# Antibody variants against ferrous iron transporter protein A

The target is ferrous iron transporter protein A from Magnetococcaceae: MTLADLKKGESVKVVALKGDNTVRQQLISMGLTVGKVISLRNSAPFGDPRIYNVMGYELSLRNRDAQKIQVEQAEA

The starting antibody Fv, with heavy (H:) and light (L:) chains each numbered sequentially, is: VH: QVQLVQSGAEVKKPGASVKVSCKAFGYTFLNRQIHWVRQAPGQGLEWVGWIDPTDGSTNYAQKFQGRVTMTRDTSISTAYMELSRLRSDDTAVYYCARELTWPELTQAMDYWGQGTMVTVSS VL: DIQMTQSPSSVSASVGDRVTIACRASQSIRNALNWYQQRPGKAPQLLIYAASTLQSGVPSRFSGSGSGTDFTLTINSLQPEDFATYYCQQSWSPHNTFGGGTKLEIK

In silico complex, binder last:
């Protein structure tokens, strides 16, 4: 499951990053590290980019970048 | 048990192509990148590239750009590496290896296939 | 590409010795340095990742240290089964690279 698969009302936790390390370094600089809990806030028209809540701040990501973020359902 | 099982040895003539398969067991295939590494007889390890099985995106070492193609079939959890326009110095054992997920930037290879010998001779 | 230089290219040592193998990167790779052991006729096996973290099942006589450009693999109290070739590998840059290897021979 990737962050691009996240639906409204779901919370997920980052478990891995994929892609080359330039991509991973950019994601890490945005705060998208292993253990972060993320929920879907909003979508732009046509569903890309999407706005995520990352543990108290909002972050806009294109779906192509969200596909590089492996996630799992957050524990209730 | 995590396991990577590769296709059998190949003997090819110069100018031909070879396609090596790597079937993954014991984990979710989409969750990990697959690396390819080769080793010529008596020589060291040489990184060829990786594939992300989720979207099929690849990254190739410069030396192989234009001759290597990495693909996957997600329905059978299998990665492939095809090397074209073979030369005698492509004679090597070709390994597939699974990427370790943590820490994010290590890209260590925690499980390796058994290797596939590719011999290129006239 | 980041070049990885291993030294020595080979080393001969006795059982019980402490052996040190060096790996140097051509530019900083932070801690993105991994060590592999390859026994003759076998696939490589991961020993250490992230410069200093032992992979599960690796004996505690193996240790890794370093950051930036200079890295070391140390084998304390060398055993007969440690007769192998050792490779470092960096993954900081988009293109992974391996060191040339260090062959460890038992006297």
């Amino acid at each position: 499951m990737t962050l691009a698969d996240l639906k409204k009302g779901e919370s997920v936790k980052v478990v891995a990053l994929k892609g080359d390390n330039t991509v991973r370094q950019q994601l890490i600089s945005m705060g998208l590290t292993v253990g972060k809990v993320i929920s879907l806030r909003n979508s732009a028209p046509f569903g890309d980019p999407r706005i995520y809540n990352v543990m108290g701040y909002e972050l806009s990501l294109r779906n192509r970048d969200a596909q590089k973020i492996q996630v799992e359902q957050a524990e209730a | 048990q995590v396991q990577l099982v590769q296709s059998g040895a190949e003997v090819k003539k110069p100018g031909a192509s070879v396609k090596v398969s790597c079937k993954a067991f014991g984990y979710t295939f989409l969750n990990r990148q697959i690396h390819w590494v080769r080793q010529a007889p008596g020589q060291g390890l040489e990184w060829v590239g990786w594939i992300d099985p989720t979207d099929g995106s690849t990254n190739y070492a410069q030396k192989f750009q234009g001759r290597v193609t990495m693909t996957r079939d997600t329905s059978i959890s299998t990665a492939y590496m095809e090397l074209s326009r073979l030369r005698s110095d492509d004679t090597a054992v070709y390994y597939c290896a699974r990427e370790l997920t943590w820490p994010e930037l290590t890209q260590a290879m925690d499980y390796w296939g058994q290797g596939t010998m590719v011999t290129v001779s006239s | 590409d980041i070049q990885m230089t291993q030294s020595p290219s080979s080393v001969s040592a006795s059982v019980g010795d402490r052996v040190t193998i060096a790996c140097r990167a051509s530019q900083s790779i932070r801690n993105a340095l991994n060590w592999y052991q390859q026994r003759p006729g076998k696939a490589p096996q991961l020993l250490i990742y992230a410069a200093s973290t032992l992979q599960s099942g690796v004996p505690s006589r193996f240790s890794g240290s370093g950051s930036g450009t200079d890295f070391t693999l140390t084998i304390n109290s060398l055993q007969p089964e440690d007769f192998a070739t050792y490779y470092c590998q960096q993954s900081w840059s988009p293109h992974n690279t391996f060191g040339g290897g260090t062959k460890l021979e038992i006297k």

All structures and binding effects here are computed, not measured.

## Step 1: H:L105F

H:Leu105, in CDR-H3, nestles against the target's helical residues Asn21, Arg24, Gln25 and Ile28. How does phenylalanine fare there?

Predicted affinity decreases relative to the start, which remains the running best. The model cannot place the variant reliably; the ring may fit this surface less well than leucine.

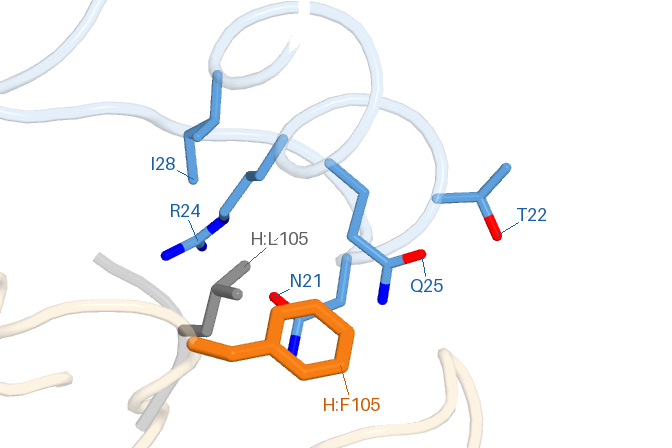
H:L105F overlaid on the earlier pose, old side chain gray and new orange, with target Asn21, Arg24, Gln25 and Ile28 in blue. Here and below, any dashes link polar atoms that lie close in one sampled model; the description keeps to bonds found in a majority of the models.

## Step 2: H:N31G

H:Asn31, in CDR-H1, hydrogen-bonds to target Gln70. What follows from removing its side chain?

The mutation is expected to hurt and is dropped. No dependable structure results, but glycine presumably cannot reach Gln70 and may loosen the loop.

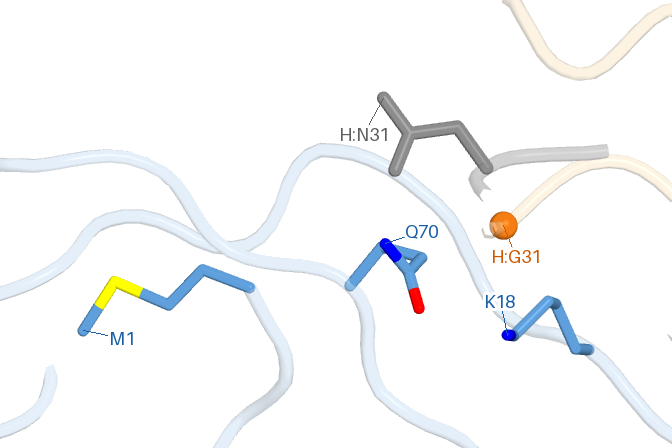
H:N31G on the earlier pose, with target Met1, Lys18 and Gln70.

## Step 3: H:Q107D

H:Gln107, in CDR-H3, rests against target Arg24. What does aspartate do here?

Computed binding goes down, so glutamine stays. The binding geometry is uncertain; aspartate's shorter reach may outweigh any attraction to the arginine.

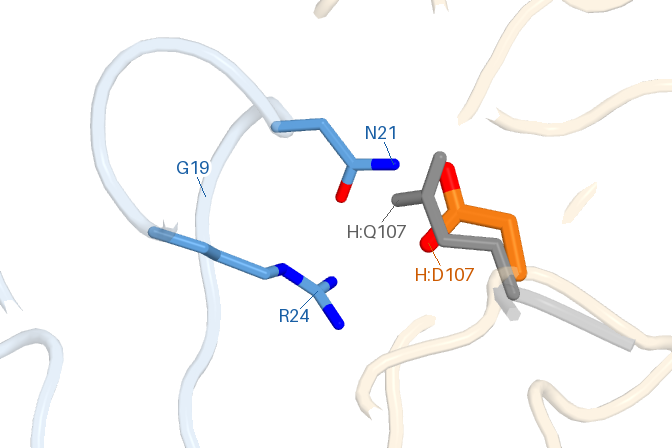
H:Q107D on the earlier pose, with target Gly19, Asn21 and Arg24.

## Step 4: H:L105G

Besides covering the helix, H:Leu105 hydrogen-bonds to target Asn21 through its own backbone. What if it becomes glycine?

By the model, this variant is less likely to bind than the start, and its placement is unclear. With phenylalanine also disfavored, the site seems to prefer a medium-sized aliphatic group.

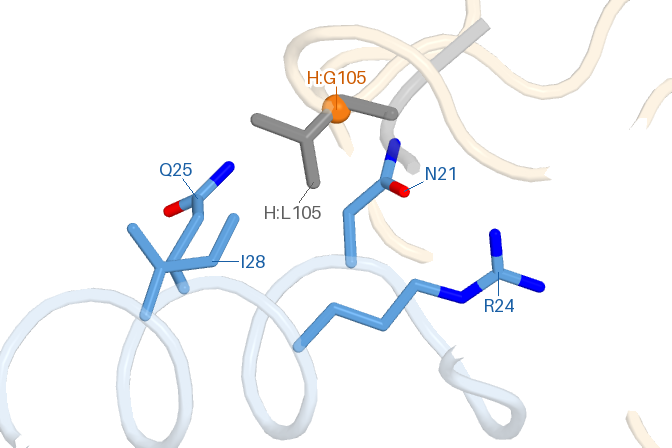
H:L105G with target Asn21, Arg24, Gln25 and Ile28.

## Step 5: H:W50R

H:Trp50, in CDR-H2, lies against the target loop at Gly19 and Asp20. How does arginine compare?

It is predicted to be damaging and is set aside. No trustworthy complex emerges, though a broad ring plausibly covers this loop better than a flexible cation.

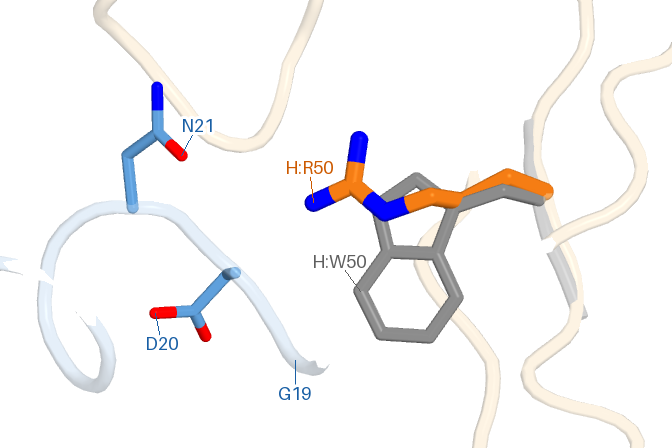
H:W50R on the earlier pose, with target Gly19, Asp20 and Asn21.

## Step 6: H:S57M

H:Ser57, in CDR-H2, hydrogen-bonds to target Lys68. What is the effect of methionine?

Predicted affinity decreases, leaving the start as the running best. The model settles on no clear arrangement, but methionine is probably a poor partner for a charged amine.

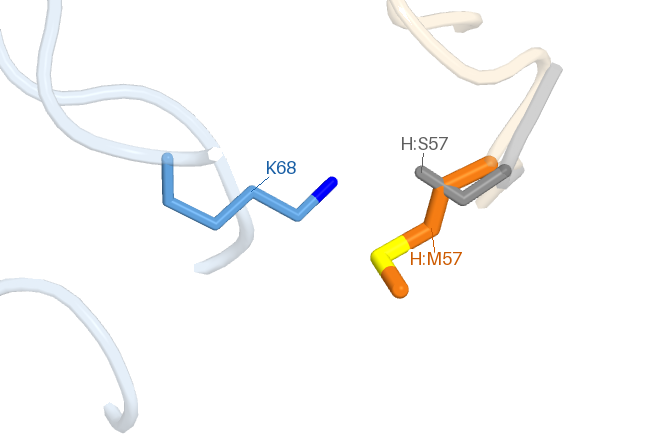
H:S57M on the earlier pose, with target Lys68.

## Step 7: H:S57E

What if the same serine facing target Lys68 becomes glutamate?

Predicted affinity increases greatly, making H:S57E the running best. A salt bridge replaces the hydrogen bond, and this charge pairing likely drives the gain. Elsewhere, H:Thr54 gains a hydrogen bond to target Gln70 and H:Gln107 one to target Asn21. H:Asn31 loses its bond to Gln70, and L:Trp92 leaves target Gln25.

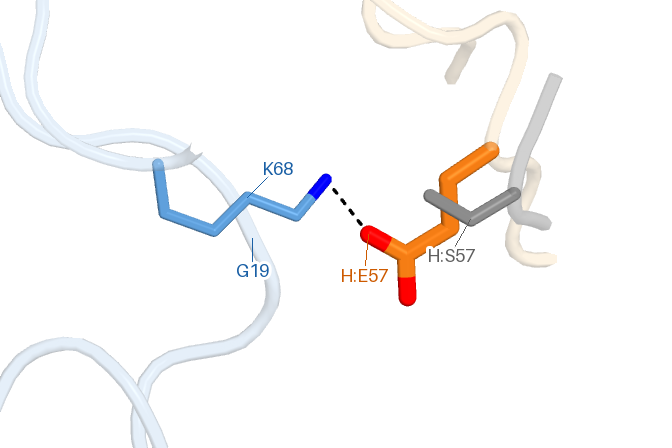
H:S57E with target Gly19 and Lys68.

## Step 8: H:T54E

H:Thr54, in CDR-H2, now hydrogen-bonds to target Lys18 and Gln70. How does glutamate do in its place?

Computed binding goes up, and H:S57E + H:T54E becomes the running best. H:Glu54 gives up the Lys18 bond, keeps the Gln70 bond and reaches target Thr2. The H:Asn31 and L:Trp92 contacts also return. Together these may outweigh repulsion from nearby target Asp5.

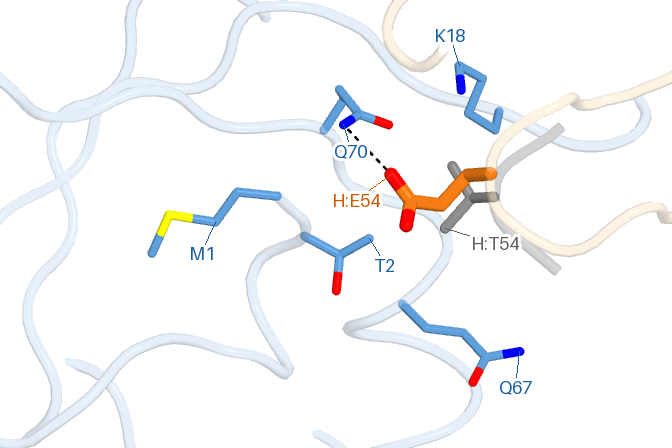
H:T54E with target Met1, Thr2, Lys18 and Gln70.

## Step 9: H:E104Y

H:Glu104, in CDR-H3, sits against target Leu17, Ile28 and Val34. Its side chain hydrogen-bonds to Val34's backbone, and its own backbone to target Arg24. What happens with tyrosine?

The model makes binding far less likely, so glutamate stays. Without a reliable structure the cause is tentative: despite the hydrophobic neighbors, the ring may be too large to preserve those bonds.

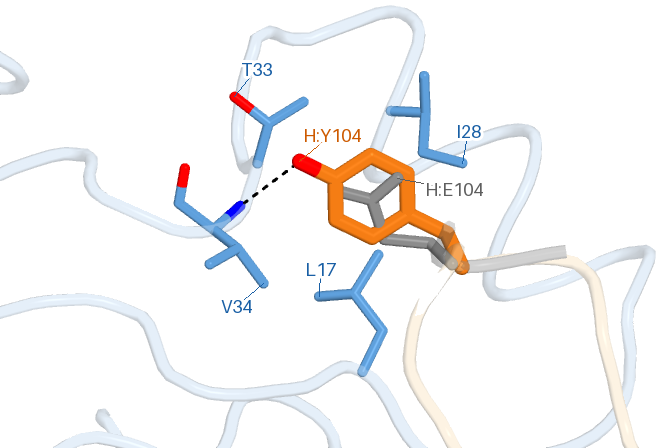
H:E104Y with target Leu17, Ile28, Thr33 and Val34.

## Step 10: H:N31Q

H:Asn31 both leans on and hydrogen-bonds to target Gln70. What does a longer amide change?

Glutamine is predicted to be tolerated, with about equal binding, and is not carried forward. It keeps the packing without the hydrogen bond, suggesting that the bond is dispensable.

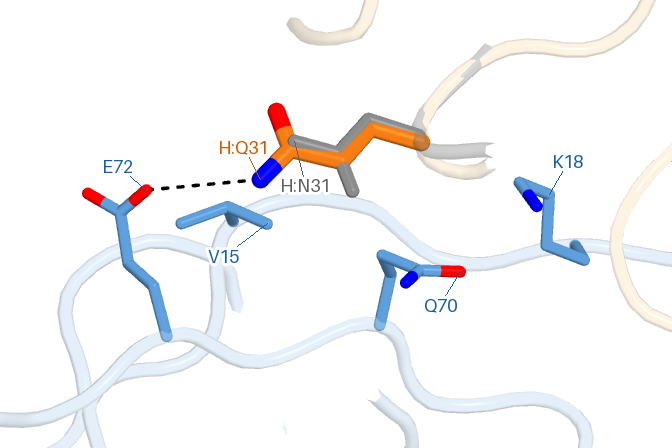
H:N31Q with target Val15, Lys18, Gln70 and Glu72.

## Step 11: H:W102L

H:Trp102, in CDR-H3, presses against target Val34. How does leucine compare?

Computed binding goes down sharply, and tryptophan is retained. Leucine still touches Val34, so the contacts alone do not explain the drop. The larger ring may bury more surface or brace the loop.

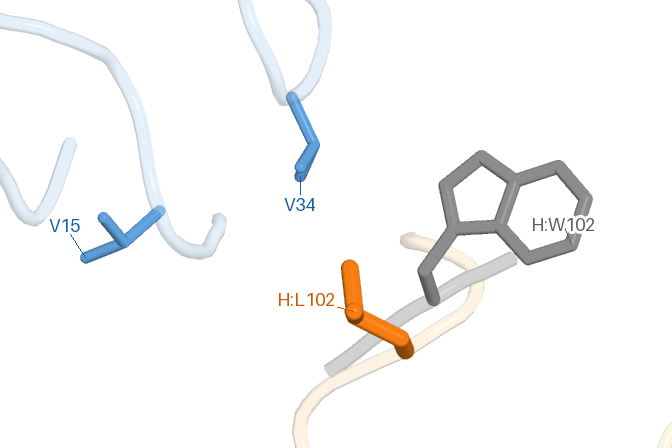
H:W102L with target Val15 and Val34.

## Step 12: H:D52Y

H:Asp52, in CDR-H2, lies against target Lys18 and forms salt bridges with it and target Lys68. What does tyrosine bring?

It is expected to hurt badly and is rejected. Tyrosine still touches Lys18 and hydrogen-bonds to target Gln70, but the salt bridges vanish, as do H:Gln33's packing on Lys18 and H:Glu54's bond to Gln70. Its bulk probably disturbs these neighbors.

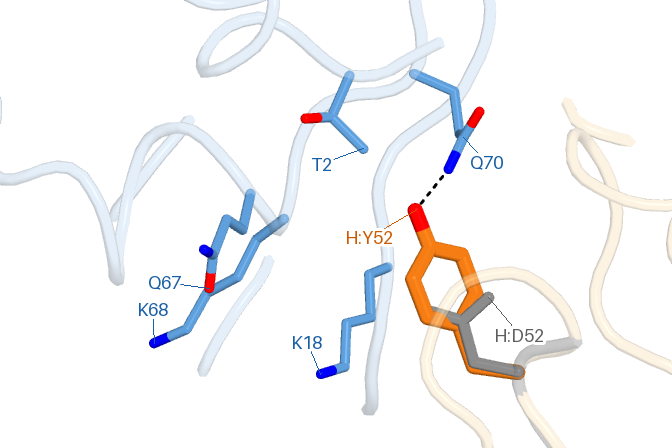
H:D52Y with target Lys18, Lys68 and Gln70.

## Step 13: H:N31T

What if H:Asn31, the partner of target Gln70, becomes threonine?

Predicted affinity decreases, so asparagine remains. Threonine only grazes target Ala16, Lys18 and Gln70. Taken with glycine and glutamine, this suggests the position needs enough reach to lie against Gln70.

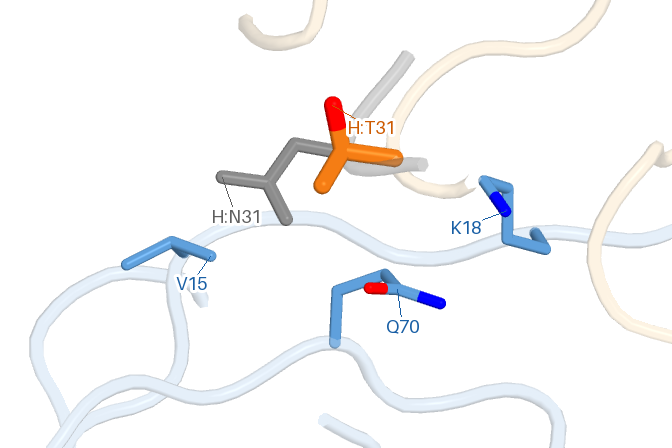
H:N31T with target Val15, Lys18 and Gln70.

## Step 14: H:D52Q

H:Asp52 pairs with target Lys18 and Lys68. How does neutral glutamine fare?

Computed binding is essentially unchanged, and the running best stands. Glutamine touches Lys18 but makes no salt bridges. H:Leu30's backbone bond moves from Lys18 to target Gln70, H:Asn31 bonds to target Glu72, and H:Glu54 meets Lys18, while H:Asn31 and H:Gln33 lose packing. These shifts may compensate, so lost charge alone seems unlikely to explain the tyrosine result.

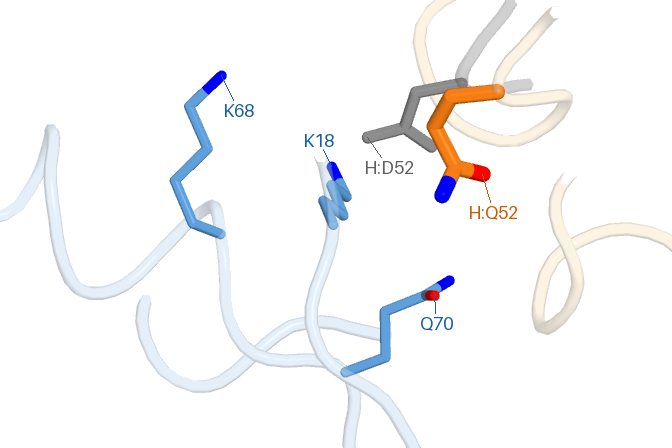
H:D52Q with target Lys18, Lys68 and Gln70.

## Step 15: L:S91M

L:Ser91, in CDR-L3, hydrogen-bonds through its backbone to target Asn21. What comes of methionine here?

The mutation is predicted to be highly damaging and is discarded. The complex cannot be modelled with confidence, and a backbone contact offers no direct explanation. Methionine might crowd adjacent antibody loops.

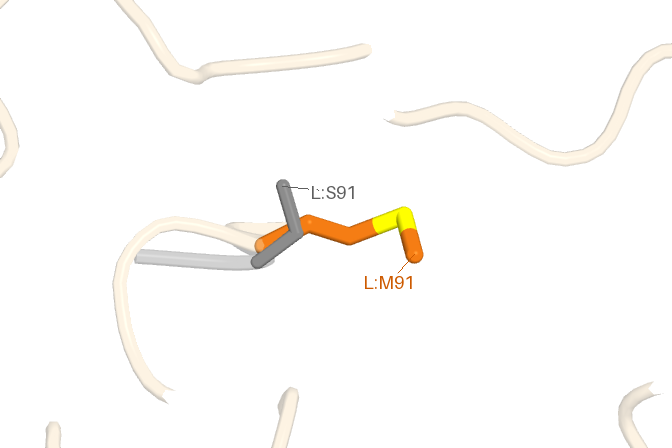
L:S91M on the earlier pose, with no target residue close enough to draw.

## Step 16: H:Q107H

H:Gln107 now hydrogen-bonds to target Asn21 while resting on target Arg24. How does histidine perform?

Predicted affinity decreases steeply, so glutamine stays. The pose is uncertain, but histidine, like aspartate, may lack the reach and flexibility this spot favors.

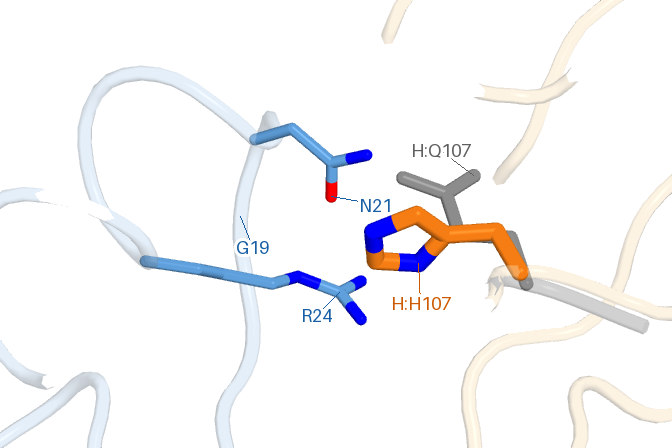
H:Q107H on the earlier pose, with target Gly19, Asn21 and Arg24.

## Step 17: H:R32H

H:Arg32, in CDR-H1, only brushes target Lys18. What does histidine do there?

It is expected to help and joins the running best. Histidine's contact is equally marginal, and H:Asn31 loses its hydrogen bond to target Gln70, so these contacts do not explain the gain. Less positive charge near Lys18 may ease repulsion.

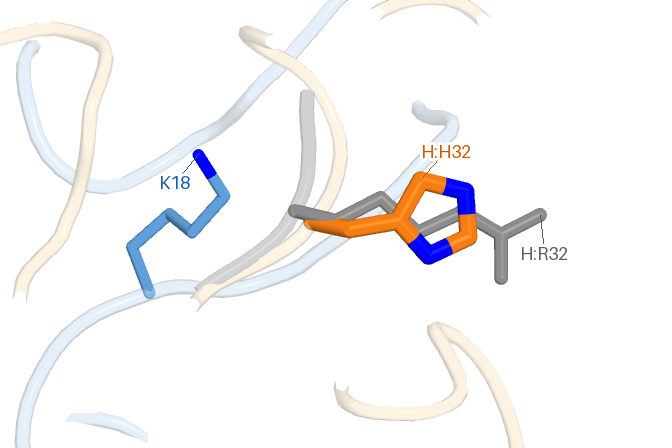
H:R32H with target Lys18.

## The resulting design

The overall best is H:R32H + H:T54E + H:S57E, with predicted affinity far above the start: VH: QVQLVQSGAEVKKPGASVKVSCKAFGYTFLNHQIHWVRQAPGQGLEWVGWIDPEDGETNYAQKFQGRVTMTRDTSISTAYMELSRLRSDDTAVYYCARELTWPELTQAMDYWGQGTMVTVSS VL: DIQMTQSPSSVSASVGDRVTIACRASQSIRNALNWYQQRPGKAPQLLIYAASTLQSGVPSRFSGSGSGTDFTLTINSLQPEDFATYYCQQSWSPHNTFGGGTKLEIK

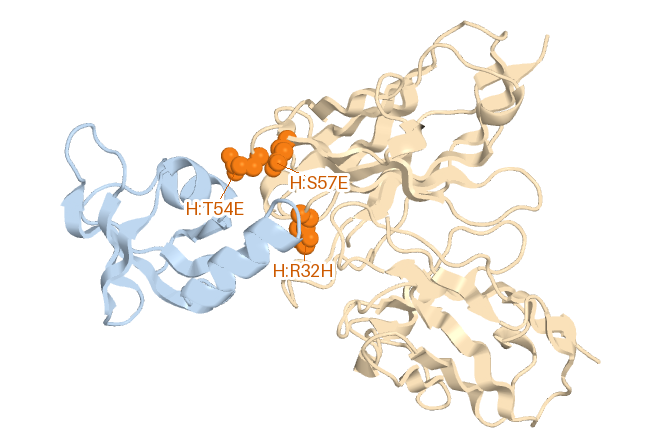
The final complex, target pale blue and binder pale orange, with the mutated side chains as orange spheres.

## What this target wants

The predictions favor an acidic CDR-H2 facing target Lys18 and Lys68. H:Glu57 brings the largest gain, joining H:Asp52 and H:Asp55 around Lys68, while H:Glu54 reaches the target's N-terminus and Gln70. Glutamine can stand in for H:Asp52.

They also favor keeping the broad rings of H:Trp50 over target Gly19 and Asp20 and of H:Trp102 on target Val34. Along the target helix, H:Glu104, H:Leu105 and H:Gln107 outperform every replacement tried. In CDR-H1, the model prefers an amide at H:31 that reaches target Gln70, and histidine over arginine at H:32.

The changes predicted to hurt are added bulk at H:52, H:104, H:105 or L:91, smaller side chains at H:31, H:102 or H:105, methionine at H:57 and histidine at H:107. A nearby opposite charge is not enough to justify a mutation: arginine at H:50 and aspartate at H:107 both lower computed binding.